The target is the bacterial thiosulfate sulfurtransferase GlpE: MSTFKHLSVDQAQQLLQDDNCQIVDIRDQQSYSLNHIEGATHLHNENVAGFVDAADKNAPLIVYCYHGNSSQGAAQYFANQGFAEVYSMDGGFEQWRQLYPSVSDN

The starting antibody Fv, numbered sequentially along each chain, is: VH: EVQLQQSGAELVKPGASVKLSCTASGFIFNFYWIHWVKQRPEQGLEWIGRIFPYSGLTKYDPKFQGKATITADTSSNSAYLQLSSLTSEDTAVYYCSRSPDDEYLDYWGQGTLVTVSA VL: DIQMTQSPSSLSASLGGKVTITCKASQDIRNKLAWYQHKPGKGPRLLIHYASSLEPGIPSRFSGSGSGRDYSFSISNLEPEDIATYYCLQYYSLPTFGGGTKLEIK

Predicted structure:
Amino acid sequence: MSTFKHLSVDQAQQLLQDDNCQIVDIRDQQSYSLNHIEGATHLHNENVAGFVDAADKNAPLIVYCYHGNSSQGAAQYFANQGFAEVYSMDGGFEQWRQLYPSVSDN
Amino acid sequence: EVQLQQSGAELVKPGASVKLSCTASGFIFNFYWIHWVKQRPEQGLEWIGRIFPYSGLTKYDPKFQGKATITADTSSNSAYLQLSSLTSEDTAVYYCSRSPDDEYLDYWGQGTLVTVSA
Amino acid sequence: DIQMTQSPSSLSASLGGKVTITCKASQDIRNKLAWYQHKPGKGPRLLIHYASSLEPGIPSRFSGSGSGRDYSFSISNLEPEDIATYYCLQYYSLPTFGGGTKLEIK
Repeated sequence: MSTFKHLSVDQAQQLLQDDNCQIVDIRDQQSYSLNHIEGATHLHNENVAGFVDAADKNAPLIVYCYHGNSSQGAAQYFANQGFAEVYSMDGGFEQWRQLYPSVSDN
Repeated sequence: EVQLQQSGAELVKPGASVKLSCTASGFIFNFYWIHWVKQRPEQGLEWIGRIFPYSGLTKYDPKFQGKATITADTSSNSAYLQLSSLTSEDTAVYYCSRSPDDEYLDYWGQGTLVTVSA
Repeated sequence: DIQMTQSPSSLSASLGGKVTITCKASQDIRNKLAWYQHKPGKGPRLLIHYASSLEPGIPSRFSGSGSGRDYSFSISNLEPEDIATYYCLQYYSLPTFGGGTKLEIK
């Protein structure tokens, strides 16, 4: 039975140096558009299944939310979908934005 | 747009049960906590409990254990509140709400009035 | 569980004035406190989370402050649409609401 791992914001920043690392943002569309981690795919009801179907399940996956709680449940979901290396980022986007750069759709 | 649409008003008899629904849109239902809150006439808000829809994990205020049962159906993006053994003290408006990360309640449904009357 | 004592239970103020509402927790809640506006026939509306963080779209005449057990919420430059009942909520542990404050404009 697969499970996810915890990842600090600092560890996430290091892991994202790997071009194969995937990152998903499960926050609301408005929050994502306003500010998000560069390279993050915004997930919502309509694209989650498509993301799971298309993703490289052997590549690392980082899941983040606002504060790092809901991303744990989401990370477990992806582990159960066959992702071999899934992380939930502790502190979420709110801690990331205090320490590292982020991007906006606008 | 985040929306929580609640089922219509209920008129029920003492001793019966009722099941209220809350249908979500505009966010990933599986990954947000859904809460239920009670407001009796001319009284304040009382937190009942919450569910994480993907896992089905629930938490209740002890006052409502045995009275309230919270469930979720991820295929219909709906959460439910079942109230059992109804009495006049259960007459209230019931709200559903969501929280990011099991924290503050950021979006709310419109409320469902339950009236328990002989 | 954590008890929230909200004061006053009702108050009356003039247009353009300022009001302050307080909530006292039975123990330290580490600023895990939100303020809500509730009008008849509608669901509550989140105004402030984390004691002082104003929600997007909420006018800056609403403010919150406090720490530990003692929290305050203020509305300046009162407008007719501010007629409502206001509640605090602690979410440090199992959520509990304050008793509410009915605001009337005279």

All structures and binding effects described here come from computation, not from laboratory measurement.

Problem: What does heavy-chain S55→D do in CDR-H2?

Solution: It is predicted to boost binding, and the mutant becomes the incumbent. Neither serine nor aspartate holds a lasting contact with GlpE, so any benefit is probably indirect. Heavy-chain W33 settles against target N69 and S70, and heavy-chain D101 gains a hydrogen bond to the target G68 backbone, though some other contacts lapse.

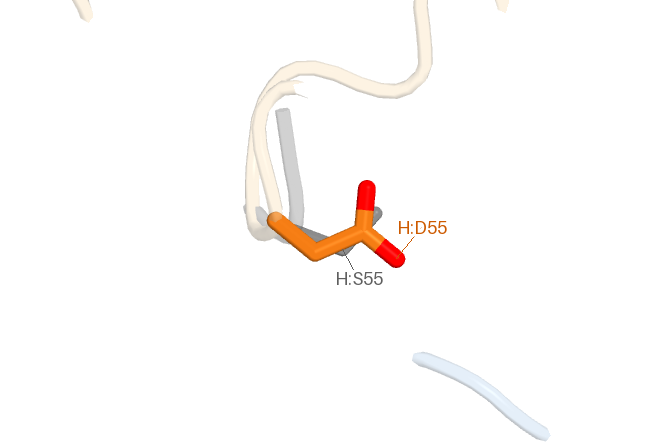
Heavy-chain S55→D, with the old side chain gray and the new one orange; target residues, blue in these close-ups, are too distant to appear here. The close-ups each come from a single predicted structure, whose polar contacts are dashed; the text counts only contacts that most of the models share.

Problem: How does heavy-chain Y54→W fare next door?

Solution: It ranks far lower than the incumbent. Tyrosine lies against target Y77 and hydrogen-bonds to N80, both in a helix. Tryptophan is bulkier and lacks the hydroxyl, but it yields no reliable model of the complex, so the cause is uncertain.

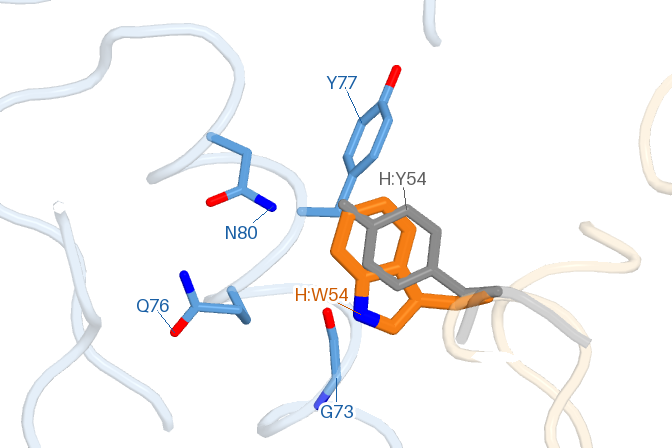
Heavy-chain Y54→W beside target G73, Q76, Y77 and N80.

Problem: What happens when heavy-chain Y32→F removes a hydroxyl from CDR-H1?

Solution: The mutation is expected to reduce affinity. Tyrosine hydrogen-bonds to the backbone of target I26, whereas phenylalanine only rests against that residue. The salt bridge from heavy-chain R98 to target D28 also goes. The hydroxyl probably helps anchor the antibody to this target loop.

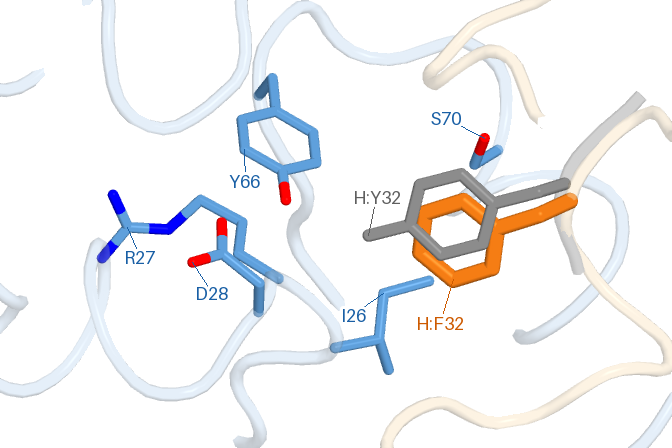
Heavy-chain Y32→F with target I26, R27, D28, Y66 and S70.

Problem: And when heavy-chain F31→Y adds a hydroxyl?

Solution: This is predicted to be strongly deleterious. Phenylalanine nestles among target I26, A74 and Y77, while its backbone hydrogen-bonds to S70. A hydroxyl may be hard to accommodate in such greasy surroundings, though the mutant has no trustworthy pose to confirm this.

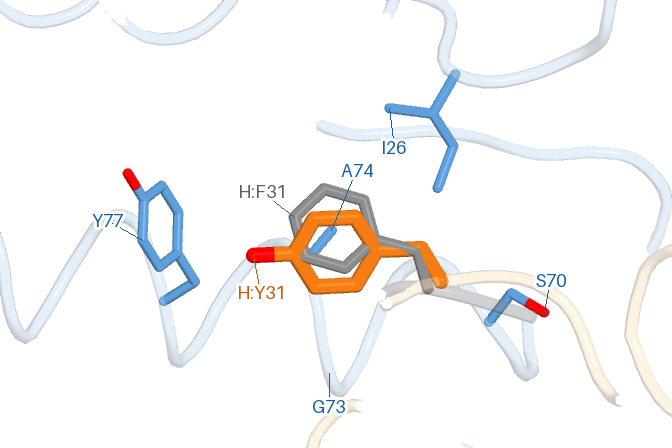
Heavy-chain F31→Y among target I26, S70, G73, A74 and Y77.

Problem: What comes of heavy-chain I28→L in CDR-H1?

Solution: It is expected to enhance affinity greatly, and it joins D55 in the incumbent. Isoleucine touches target L43 and H44; leucine keeps both and also reaches I26 and N45, while heavy-chain F31 gives up its I26 contact. Leucine branches farther from the backbone than its isomer, which seems to fit these loops better.

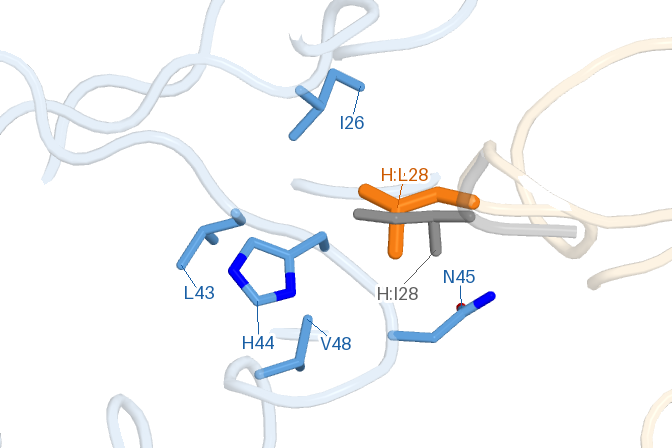
Heavy-chain I28→L with target I26, L43, H44, N45 and V48.

Problem: What is the effect of heavy-chain Y32→H?

Solution: The design ranks lower. Histidine merely grazes target I26, Y66 and S70, giving up tyrosine's hydrogen bond to the I26 backbone and its firm contact with Y66. Histidine can form hydrogen bonds too, but it is probably too short to make this one.

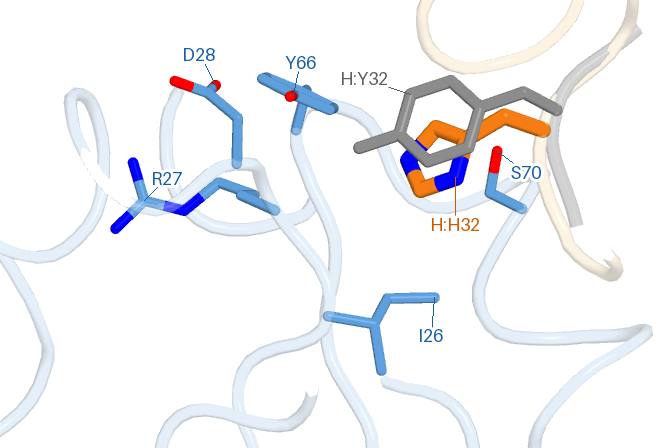
Heavy-chain Y32→H near target I26, R27, D28, Y66 and S70.

Problem: How does heavy-chain W33→Q play out at the end of CDR-H1?

Solution: It is predicted to diminish binding sharply. Tryptophan covers target N69 and S70, while the slimmer glutamine finds no steady partner. Heavy-chain F52 also leaves target G73, and the salt bridge to target D28 breaks, suggesting a wider shift in the interface.

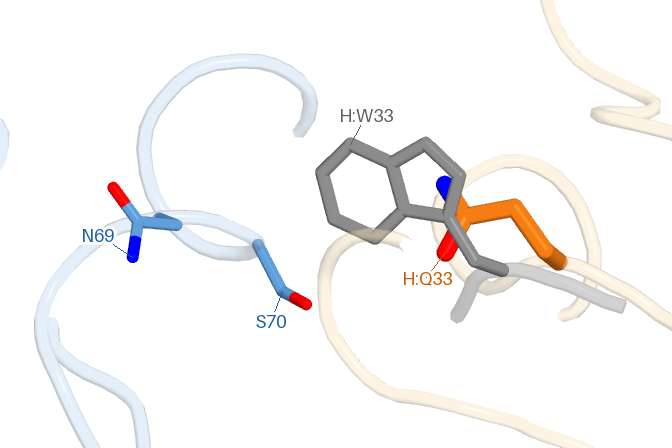
Heavy-chain W33→Q opposite target N69 and S70.

Problem: What does heavy-chain G26→R + Y104→H do across CDR-H1 and CDR-H3?

Solution: The pair ranks far below the incumbent. Glycine brushes target D28, and arginine only skims H44 and E46, forming no salt bridge. Histidine loses tyrosine's faint touch on target H67. These marginal contacts explain little, and neither mutation can be blamed alone.

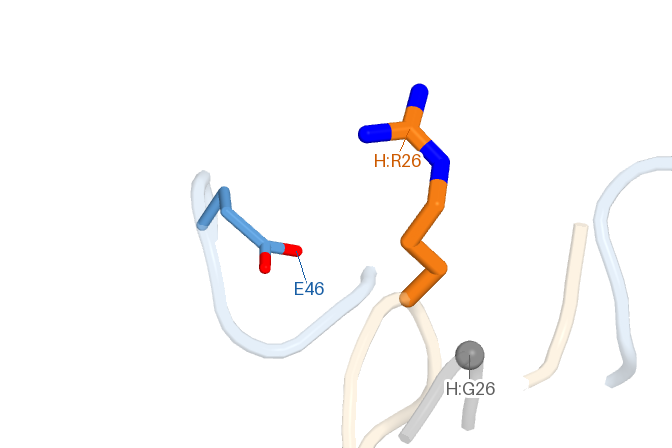
Heavy-chain G26→R near target E46.

Problem: What follows when heavy-chain W33→E + Y54→D swaps two aromatics for acids?

Solution: The combination is predicted to be roughly neutral, and the incumbent stays. Neither acid engages GlpE, so the old contacts with target N69, S70, Y77 and N80 vanish from these positions. New backbone hydrogen bonds from heavy-chain G26 and F27 to target E46 and N45 might compensate, but they also appear with W33→Q. The contacts leave this result unexplained.

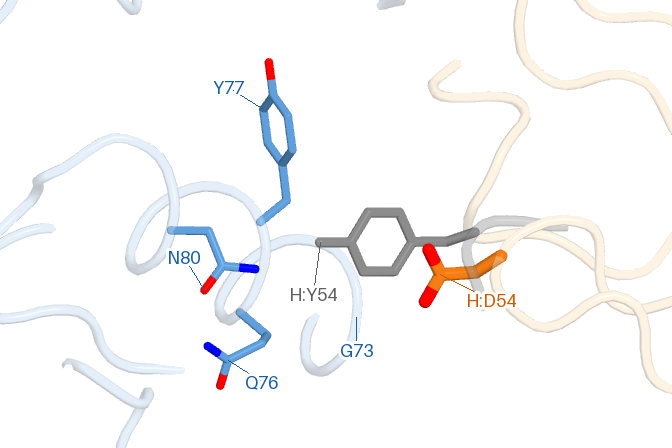
Heavy-chain Y54→D facing target G73, Q76, Y77 and N80.

Problem: Where does a positive charge lead, with heavy-chain Y54→R?

Solution: Affinity is expected to fall steeply. Arginine only glances off target Q76 and N80, replacing neither the ring contact with Y77 nor the hydrogen bond to N80. This uncharged stretch of helix offers it no salt bridge in return.

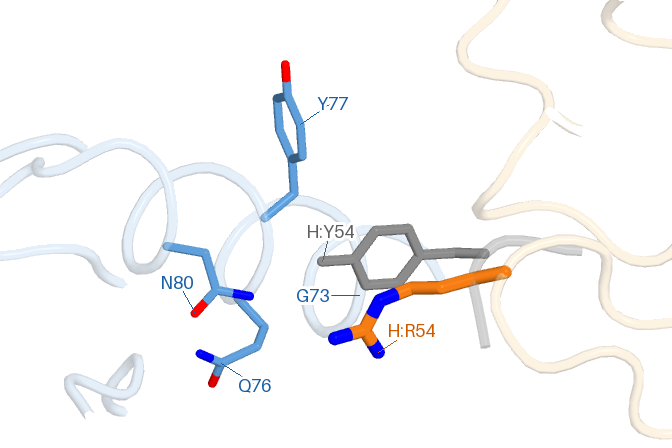
Heavy-chain Y54→R alongside target G73, Q76, Y77 and N80.

Problem: What if heavy-chain Y54→G removes the side chain altogether?

Solution: The mutant ranks much lower. Glycine reaches neither target Y77 nor N80, and it may also loosen CDR-H2. Heavy-chain F31 and Y32 regain contacts with target I26 and D28, respectively, but apparently these do not make up the loss.

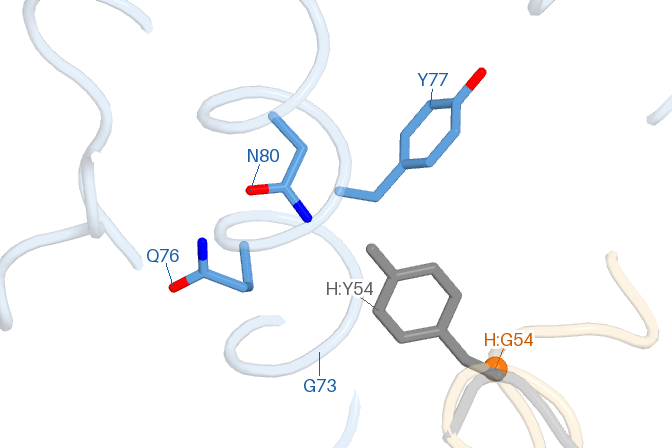
Heavy-chain Y54→G with target G73, Q76, Y77 and N80.

Problem: How does CDR-H3 respond to heavy-chain P100→L?

Solution: The mutation is predicted to be highly deleterious. Proline sits against the ring of target Y66. Leucine is also nonpolar, but its branched shape may fit poorly here; with no dependable model of the bound mutant, that remains a guess.

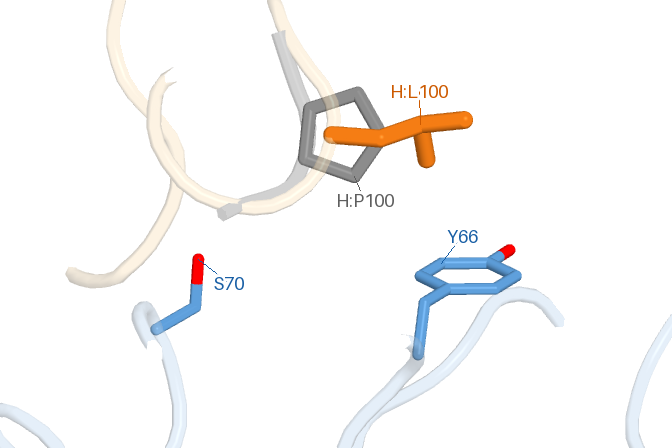
Heavy-chain P100→L next to target Y66 and S70.

Problem: What does heavy-chain F31→W + Y54→L bring?

Solution: Together they are predicted to diminish binding markedly. Tryptophan keeps phenylalanine's contacts with target S70, A74 and Y77, and trades G73 for I26, V48 and F78. Leucine touches target G73 but abandons Y77 and N80. That loss may outweigh the broader tryptophan contact, although this round cannot separate the two mutations.

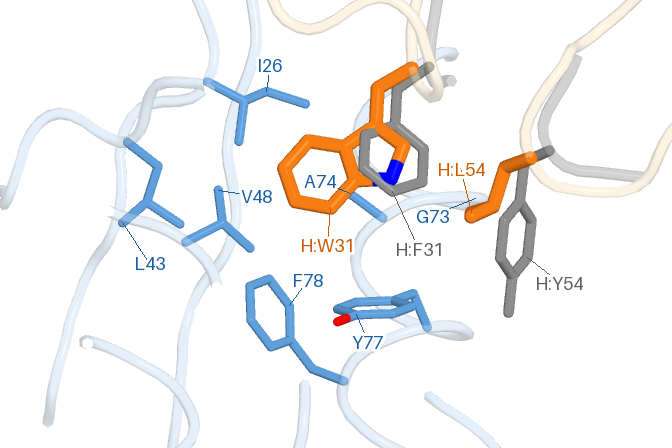
Heavy-chain F31→W + Y54→L with target I26, L43, V48, G73, A74, Y77 and F78.

Problem: What about exchanging charge for hydrophobicity in CDR-H3, with heavy-chain E103→L?

Solution: It ranks well below the incumbent. Leucine presses on target H67, which glutamate only grazes, yet the closer contact does not pay. Heavy-chain L28 and W33 slip off target N45 and N69, respectively. The acid may also have a role that the contacts do not reveal.

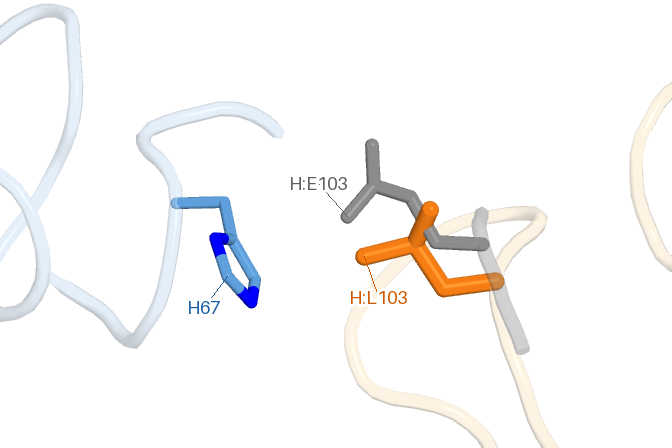
Heavy-chain E103→L beside target H67.

Problem: How does a smaller ring perform, in heavy-chain Y54→H?

Solution: It is expected to reduce affinity substantially. Histidine still leans on target Y77 but lacks tyrosine's hydrogen bond to N80. Ring contact alone appears insufficient to stand in for tyrosine.

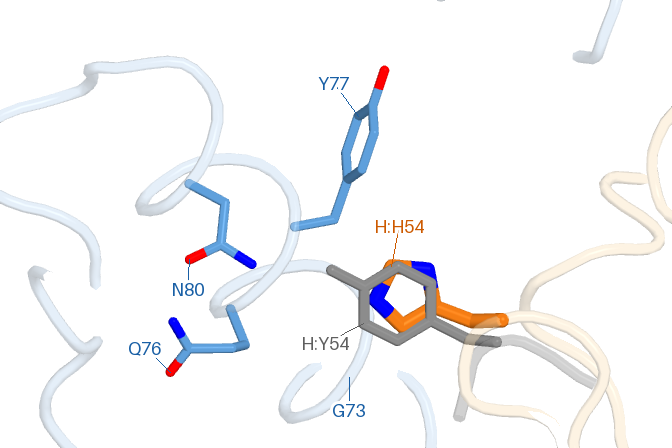
Heavy-chain Y54→H near target G73, Q76, Y77 and N80.

Problem: What does heavy-chain F27→L change in CDR-H1?

Solution: It is predicted to be very deleterious. Both residues hydrogen-bond to target N45 through their backbone, so the direct contact survives. However, heavy-chain L28 loses N45 and the salt bridge to target D28 disappears. The ring may support the loop's shape and so position its neighbors.

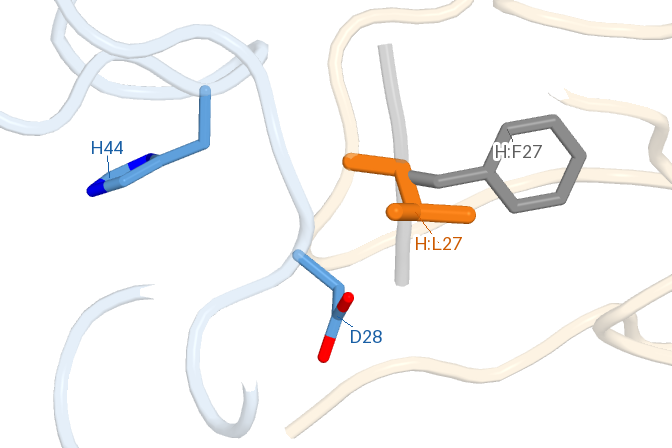
Heavy-chain F27→L with target D28 and H44.

Problem: What results from enlarging a CDR-H1 ring with heavy-chain F29→W?

Solution: The design ranks far lower. Both residues make only fleeting contact with target N45, so the interface offers no explanation. This position commonly points into the antibody, where extra bulk could strain the loop.

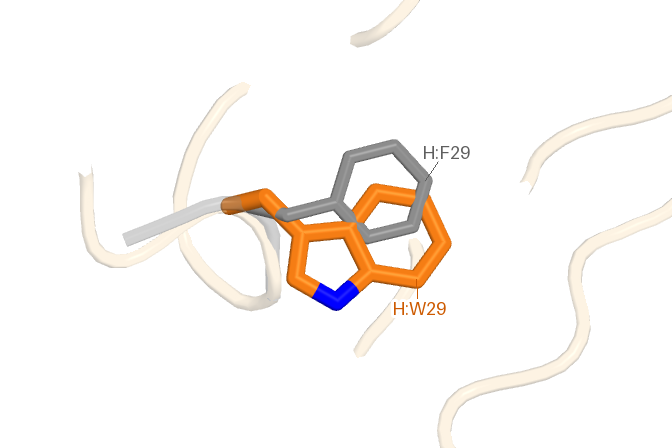
Heavy-chain F29→W, with no target residue close enough to be drawn.

Problem: How does heavy-chain N30→M + P100→R fare across CDR-H1 and CDR-H3?

Solution: The pair is predicted to boost binding and enters the incumbent. Asparagine has no stable partner, whereas methionine's flexible, nonpolar side chain reaches target V48 and Y77. Arginine preserves proline's contact with target Y66, so proline is not indispensable. Heavy-chain L28 adds target V48, though heavy-chain F31 loses its hydrogen bond to S70. Better hydrophobic coverage is a plausible explanation, but neither mutation is tested alone.

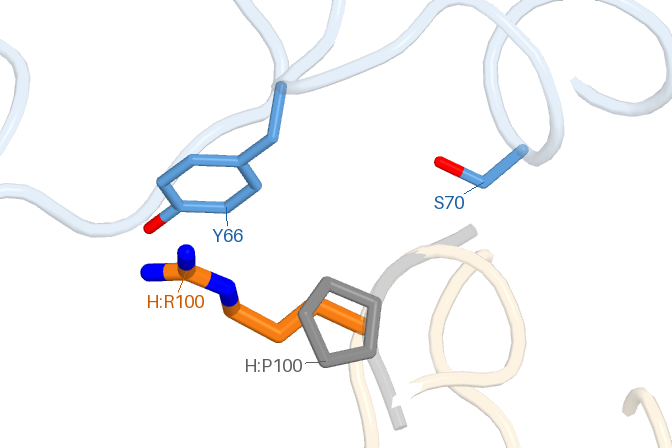
Heavy-chain P100→R beside target Y66 and S70.

The best design carries heavy-chain I28→L + N30→M + S55→D + P100→R, with the light chain unchanged. It ranks far higher than the starting antibody, and its interface is modelled with confidence.

Its sequence is: VH: EVQLQQSGAELVKPGASVKLSCTASGFLFMFYWIHWVKQRPEQGLEWIGRIFPYDGLTKYDPKFQGKATITADTSSNSAYLQLSSLTSEDTAVYYCSRSRDDEYLDYWGQGTLVTVSA VL: DIQMTQSPSSLSASLGGKVTITCKASQDIRNKLAWYQHKPGKGPRLLIHYASSLEPGIPSRFSGSGSGRDYSFSISNLEPEDIATYYCLQYYSLPTFGGGTKLEIK

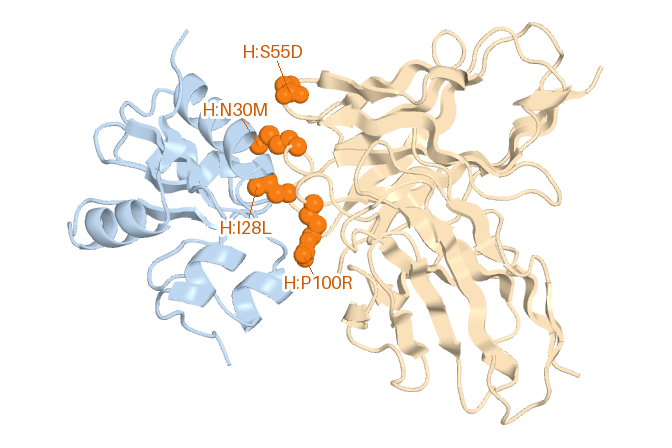
The final complex, with GlpE pale blue, the antibody pale orange and the side chains that differ from the start as orange spheres.

So what does GlpE want from a binder? The predictions favor a heavy-chain interface with a hydrophobic CDR-H1. Heavy-chain L28, M30 and F31 together cover target I26, L43, V48, A74 and Y77, while heavy-chain F27 and F29 bond to target N45 through their backbones and are best left as phenylalanine. Heavy-chain W33 and F52 lay their rings against the helix around target S70.

The favored polar groups are precisely placed. Heavy-chain Y32 reaches the backbone of target I26 and D28, and heavy-chain Y54 combines contact with target Y77 and a hydrogen bond to N80. In CDR-H3, R98 pairs with target D28 and D101 hydrogen-bonds to the backbone of target H67, G68 and S70, although neither is tested by mutation. The predictions also favor aspartate at heavy-chain 55 and, alongside M30, arginine at 100 against target Y66.

On the heavy chain, the predictions argue against a hydroxyl at 31, shorter rings at 32, leucine at 100 or 103, and lone replacements of W33 or Y54. Swapping those last two for acids together only breaks even. Extra contact is no guarantee of a higher ranking, and residues that scarcely meet GlpE can still matter greatly.